# A nanobody against a DUF3768 domain-containing protein

The surface this nanobody covers on its target, a DUF3768 domain-containing protein from Pseudomonadota, runs from a helix across an acidic loop to strands bearing aromatic side chains. Every structure and every effect on binding described here comes from computation, not experiment.

Target sequence: MSQPSQQSADRAERIDRIAALNDSLRRSIYSPGRNQIVMTAGVVALVGDVSLFRGFRRRAEILRTVRNYDSFNSDNDPLGEHDFGRFEYESAVLYWKIDYYDLELAWGSPDPANPDVTTRVLTILLAEEY

Starting binder: EVQLVESGGRLVRTGGSLRLSCAASGFTGIIPKTGWFRQAPGKEREVVAAILSDIGLIWHADFVKGRFTISRDNAKNTVYLQMNSLKPEDTAVYYCAALFIGPDLTLKTYWGQGTQVTVSS

Modelled complex:
Amino acid sequence: MSQPSQQSADRAERIDRIAALNDSLRRSIYSPGRNQIVMTAGVVALVGDVSLFRGFRRRAEILRTVRNYDSFNSDNDPLGEHDFGRFEYESAVLYWKIDYYDLELAWGSPDPANPDVTTRVLTILLAEEY
Amino acid sequence: EVQLVESGGRLVRTGGSLRLSCAASGFTGIIPKTGWFRQAPGKEREVVAAILSDIGLIWHADFVKGRFTISRDNAKNTVYLQMNSLKPEDTAVYYCAALFIGPDLTLKTYWGQGTQVTVSS
Repeated sequence: MSQPSQQSADRAERIDRIAALNDSLRRSIYSPGRNQIVMTAGVVALVGDVSLFRGFRRRAEILRTVRNYDSFNSDNDPLGEHDFGRFEYESAVLYWKIDYYDLELAWGSPDPANPDVTTRVLTILLAEEY
Repeated sequence: EVQLVESGGRLVRTGGSLRLSCAASGFTGIIPKTGWFRQAPGKEREVVAAILSDIGLIWHADFVKGRFTISRDNAKNTVYLQMNSLKPEDTAVYYCAALFIGPDLTLKTYWGQGTQVTVSS
């Protein structure tokens, strides 16, 4: 019996590797290292002044929601990539997404499965900004 | 309503070439991701190739690298899979899929009906 081609097994491992790297960034949202966590202008406006309790709380709640996100399924994540999610916060619909750049943030990553050549940028945005 | 319609699947000989098309209709706005999947009898559906971002970042599974090429014609809302150097192992039903943002801002994947590709020796 022929085994699944090595190419199919390699594909599955590579998609799983990308998802694991995306999960790692998202779960390490407070300490992204050389990767980046970004809030758009609309999200910054929603959060407000972080030197005040309300702004500090809102930012913390949004970051915690993204860190804990686990609602992936075949309808919203057909590749199993774990790079894009939707959540609600105080009646607003938000997305978070991860984009893969080269180390200089000039172009797309040559290999998103290789963190040595990739800078991951996780962006939190209002759905209307997408 | 969003619809994806695949075409182009047929019987070809080993070493042959084939181009699949996926025409998308019934939508407004942007499709964040699109891709080709395949399913052989008794196997799970697997991703073949995808377009991962608006800037056209393209991904191909290692098992088709160098043989298959995904592309997109935005004017026609059509995604293609060019398949070269076909092998019997490529025999499967090929599906296109697109992740779409619906009117309720929900992320949802739409699938075509599938097109059969059969590669004979």

Each variant is made from the best design so far, called the baseline, and compared with it. CDR1, CDR2 and CDR3 are the binder's three variable loops.

## CDR2 and CDR3 at the acidic loop and strands

Problem: Binder Leu52, in CDR2, only grazes target Leu79 and Glu81. Say we introduce L52R. Gain, loss, or no real change in predicted binding?

Solution: A large loss. The variant cannot be placed reliably on the target, so no contacts explain why this baseline takes arginine poorly.

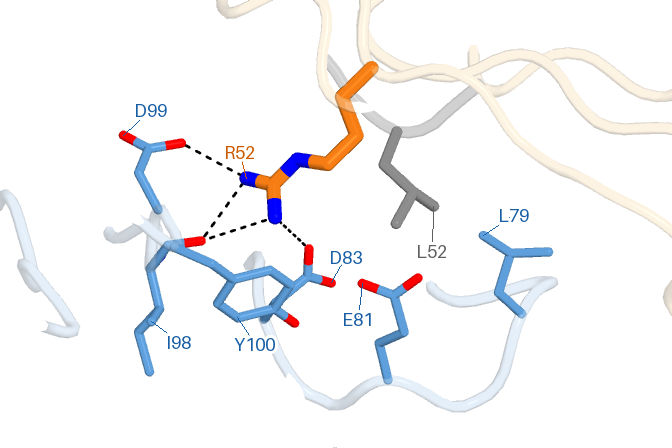
L52R near target Leu79, Glu81, Asp83 and Asp99, with the old side chain gray, the new one orange and target residues blue. Dashes in these pictures mark polar contacts in a single prediction; the description keeps to bonds found in a majority of the models.

Problem: In CDR3, binder Leu105 rests against target Val93 and Ala127, and its backbone hydrogen-bonds to Arg86 and Tyr95. Binder Thr109 hydrogen-bonds to target Asp75 and touches Pro78. What is the predicted effect of L105G/T109S?

Solution: Negative. The binding geometry is uncertain, and this pair alone cannot show what each mutation contributes.

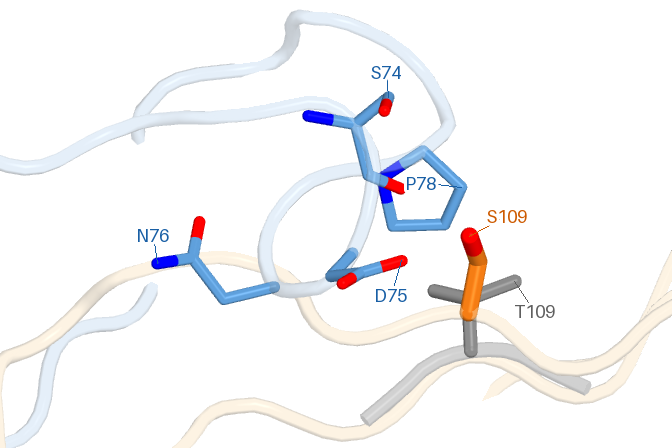
T109S beside target Asp75, Asn76 and Pro78.

Problem: What would you expect from L105G alone, which removes the side chain lying on target Val93 and Ala127?

Solution: Expect much weaker binding, likely. No dependable arrangement emerges. Glycine offers less packing and more flexibility, which this particular baseline may be unable to afford.

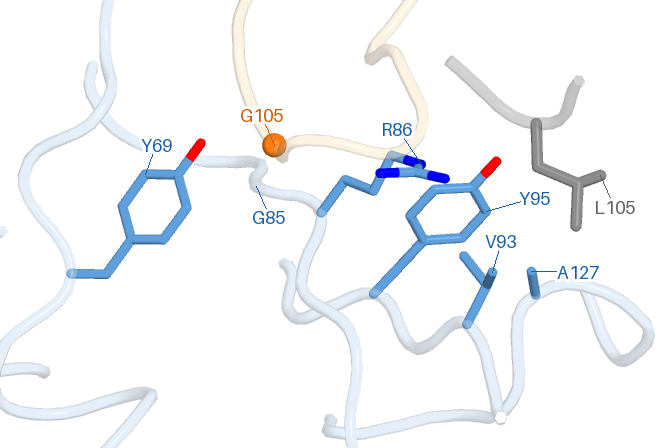
L105G with target Arg86, Val93, Tyr95 and Ala127.

## Around target Phe84

Problem: Binder Pro32, in CDR1, lies against target Phe84 and Tyr130. Say we make P32V. Is a gain, a loss, or no real change predicted?

Solution: A gain, and P32V enters the baseline. Val32 touches Phe84, while binder Leu57 reaches target Gly108 and binder Lys108 forms a salt bridge with target Asp75. Replacing rigid proline may let the binder settle differently.

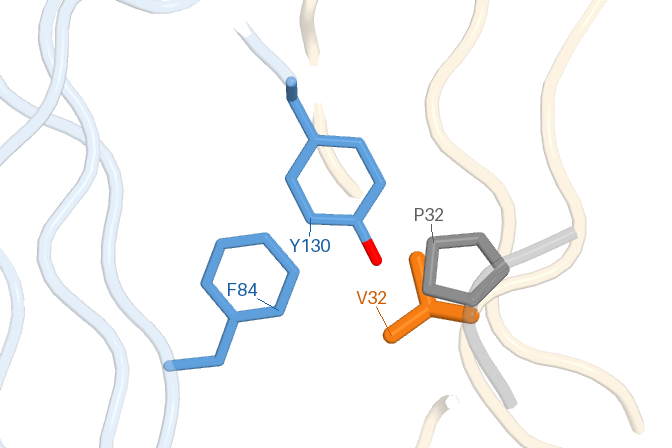
P32V beside target Phe84 and Tyr130.

Problem: Binder Leu99, in CDR3, contacts target Asn76 and Pro78. What is the effect of L99I on modelled binding?

Solution: Strongly negative. Ile99 keeps Pro78 but loses Asn76, and the salt bridge from binder Lys108 disappears. Isoleucine branches closer to the backbone, a shape that probably fits this spot less well.

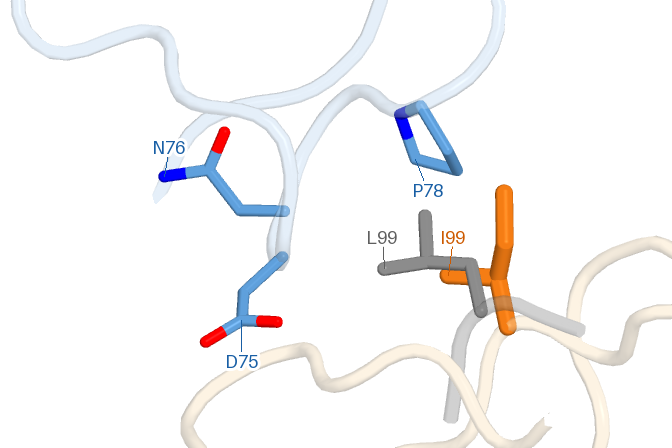
L99I with target Asp75, Asn76 and Pro78.

Problem: In CDR3, binder Thr106 brushes target Arg86, while binder Thr109 sits on target Asp75 and Pro78. What would you expect from T106W/T109F?

Solution: Expect far weaker binding. The new contacts are uncertain. Bulky rings may crowd CDR3 against the target, though neither mutation is tested alone.

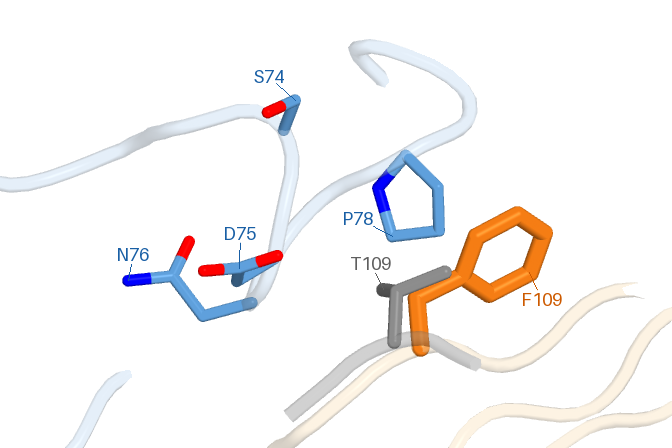
T109F near target Asp75 and Pro78.

Problem: Binder Trp59, in CDR2, touches Ile15 on the target helix, and binder Ile101, in CDR3, meets target Phe84, Tyr95 and Tyr130. Say we build W59I/I101L. Gain, loss, or no real change?

Solution: A large predicted loss, with no trustworthy placement. Two hydrophobic contacts change shape together, and either or both could be responsible.

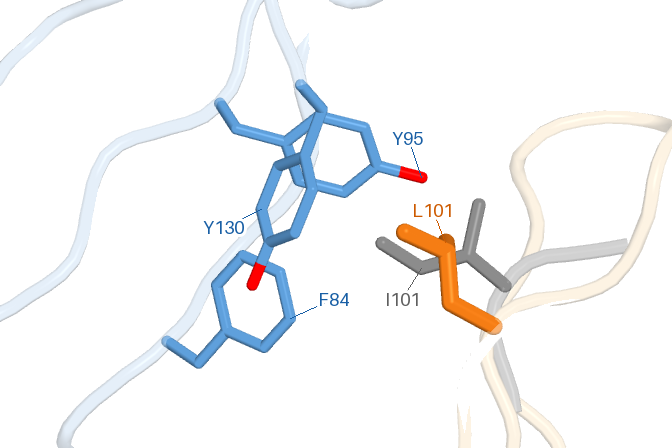
I101L among target Phe84, Tyr95 and Tyr130.

## The acidic loop and its neighbors

Problem: Binder Lys33, in CDR1, touches target Leu79 and forms salt bridges with Glu81 and Asp83. What is the computed effect of K33Q?

Solution: Strongly negative. The complex is poorly defined, but neutral glutamine cannot form salt bridges, so the missing charge is the likely cause.

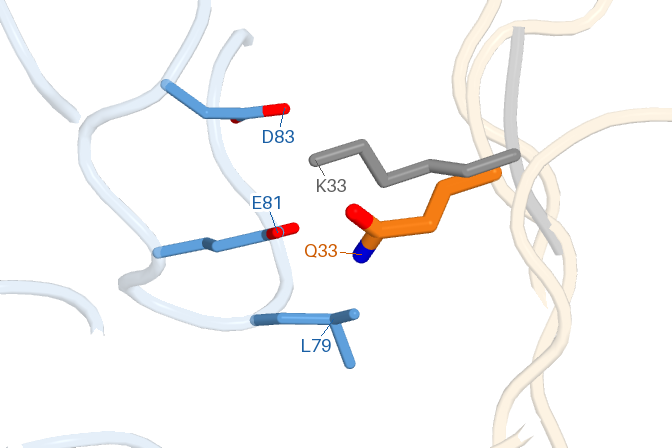
K33Q facing target Leu79, Glu81 and Asp83.

Problem: Binder Leu52 makes only glancing contact with target Leu79, Glu81 and Asp83. What would you expect from L52R on the current baseline, which carries P32V?

Solution: Expect much stronger binding, and this variant becomes the baseline. Arg52 forms salt bridges with target Asp83 and Asp99 and hydrogen-bonds to the Ile98 backbone, apparently outweighing repulsion from target Lys97. Only P32V separates this variant from the first, so the value of arginine here seems to depend on CDR1.

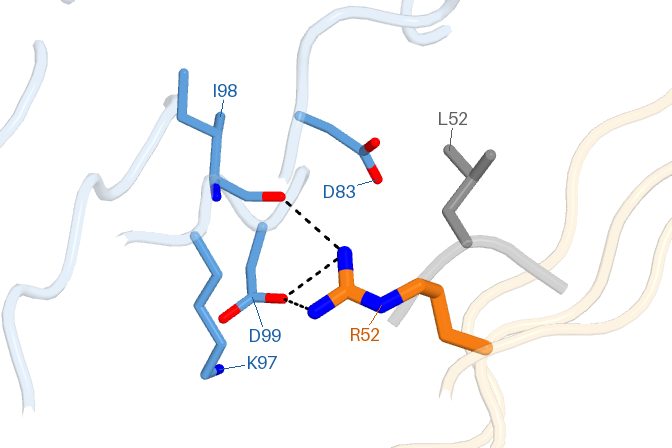
L52R with target Asp83, Lys97, Ile98 and Asp99.

Problem: Binder Thr109 lies on target Asp75 and Pro78, bonding to the Asp75 backbone through both its own backbone and its hydroxyl. Say we introduce T109A. Gain, loss, or no real change?

Solution: A predicted gain, which is carried forward. Ala109 retains the backbone bond and both packing contacts. The hydroxyl seems dispensable, although the contacts do not explain the improvement.

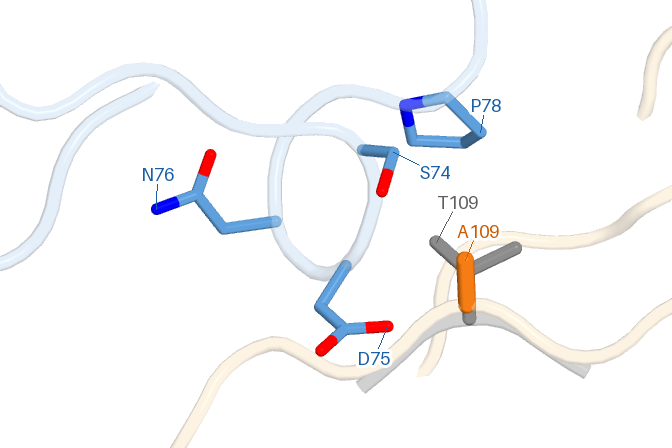
T109A beside target Asp75 and Pro78.

Problem: Binder Ile101 now leans on target Tyr95 and Tyr130. What is the predicted effect of I101V?

Solution: Neutral, and the baseline keeps isoleucine. Valine reaches both tyrosines, suggesting that the extra carbon adds little.

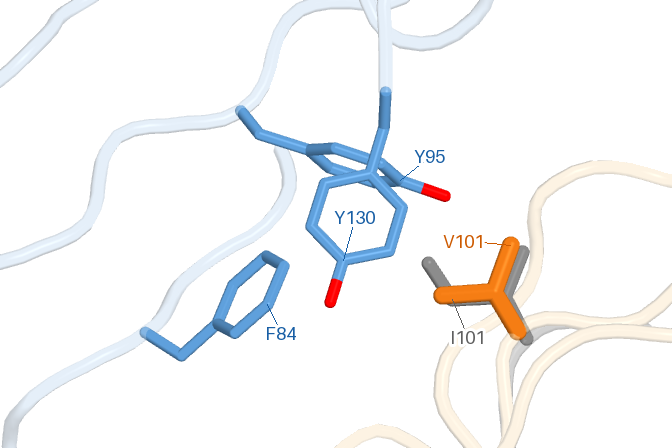
I101V with target Phe84, Tyr95 and Tyr130.

Problem: Binder Gly35, in CDR1, is just within reach of target Leu79. What would you expect from G35R?

Solution: Expect much weaker binding. No reliable complex is obtained, perhaps because a long, charged side chain has no room against the target loop.

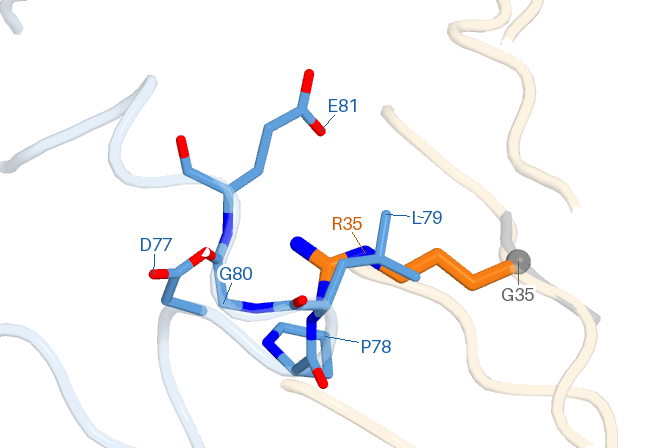
G35R beside the target loop from Asp77 to Glu81.

## The target strands

Problem: In CDR2, binder Asp54 sits near the like charge of target Asp99, and binder Leu57 touches target Tyr100. Say we make D54F/L57R. Gain, loss, or no real change?

Solution: A predicted gain, and both mutations join the baseline. Phe54 nestles against target Phe84, Lys97 and Tyr130, whereas Arg57 finds no lasting partner. Binder Ser53 gains a hydrogen bond to target Tyr130, and the backbone of binder Ile55 bonds to target Asp99 and Tyr100, though binder Arg52 loses its bridge to Asp99. Trading repulsion for aromatic packing is a plausible reason, but the two mutations are not tested separately.

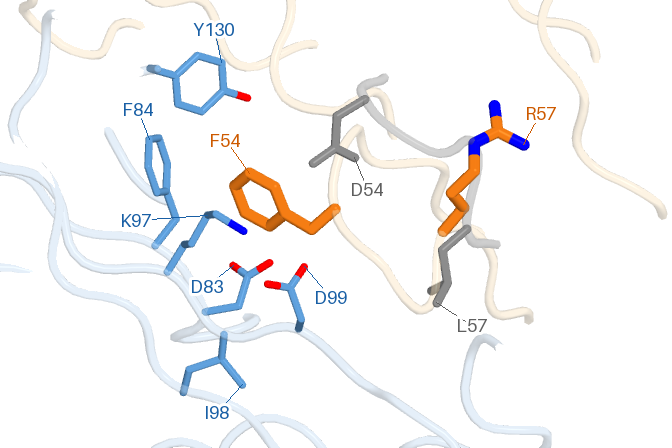
D54F/L57R with target Phe84, Lys97, Asp99 and Tyr130.

Problem: Besides making those backbone bonds, binder Ile55 presses against target Asp99 and Tyr101. What is the modelled effect of I55M?

Solution: Negative. Met55 holds no consistent contact, binder Ser53 loses its hydrogen bond, and binder Phe54 leaves target Phe84 and Lys97. Branched isoleucine may brace CDR2 better than flexible methionine.

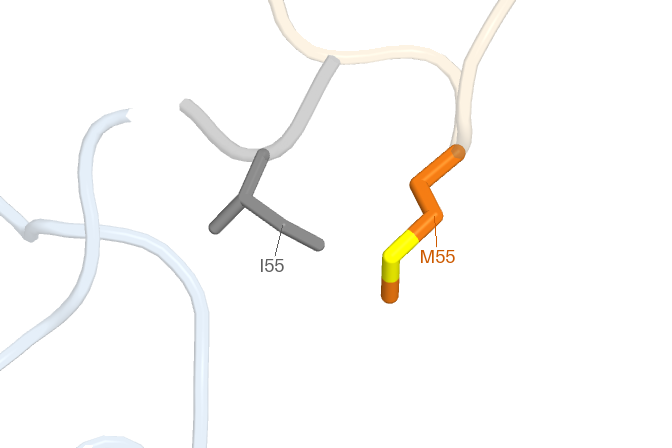
Close-up of I55M on the binder.

Problem: Binder Leu105 still covers target Val93 and Ala127, with backbone bonds to Arg86 and Tyr95. What would you expect from L105G on this baseline?

Solution: Expect roughly unchanged binding, so leucine stays. Gly105 gives up the packing but keeps both bonds. The mutations accepted since its earlier test may anchor the binder well enough to spare this side chain.

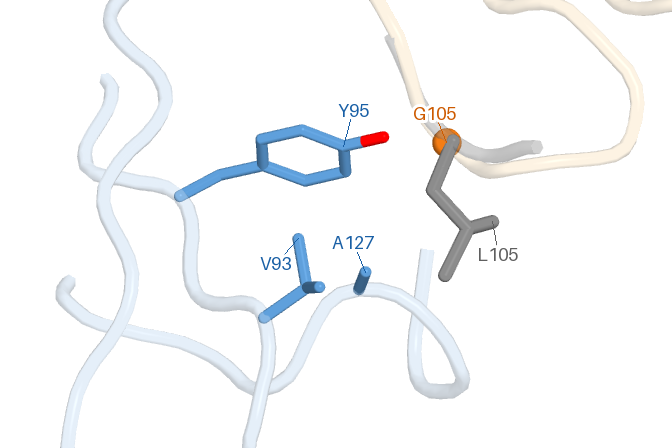
L105G near target Val93, Tyr95 and Ala127.

## The whole interface

The best design carries P32V/L52R/D54F/L57R/T109A and is predicted to bind far better than the start, with a confidently modelled interface.

Final binder: EVQLVESGGRLVRTGGSLRLSCAASGFTGIIVKTGWFRQAPGKEREVVAAIRSFIGRIWHADFVKGRFTISRDNAKNTVYLQMNSLKPEDTAVYYCAALFIGPDLTLKAYWGQGTQVTVSS

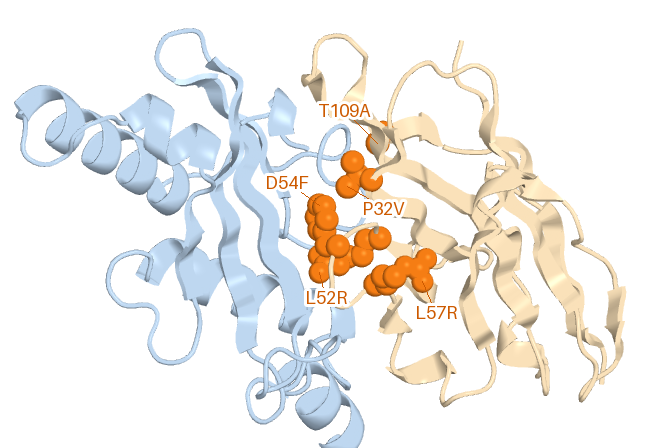
The final complex, with the target pale blue, the binder pale orange and side chains that differ from the start as orange spheres.

The predictions favor positive charge at binder positions 33 and 52, facing target Glu81 and Asp83, with Arg52 helping only once Val32 replaces proline. Around target Phe84, Tyr95 and Tyr130, they favor hydrophobic binder residues: Val32, Leu99, isoleucine or valine at 101, and Phe54, assessed only together with Arg57. Backbone hydrogen bonds secure the edges, where binder position 55 prefers isoleucine to methionine and position 109 prefers small alanine to threonine.

The predictions argue against neutralizing binder Lys33, placing arginine at 35 or isoleucine at 99, and making the pairs T106W/T109F or W59I/I101L. Leucine is the safer choice at 105, since glycine is tolerated there in the final design but is very costly in the starting one.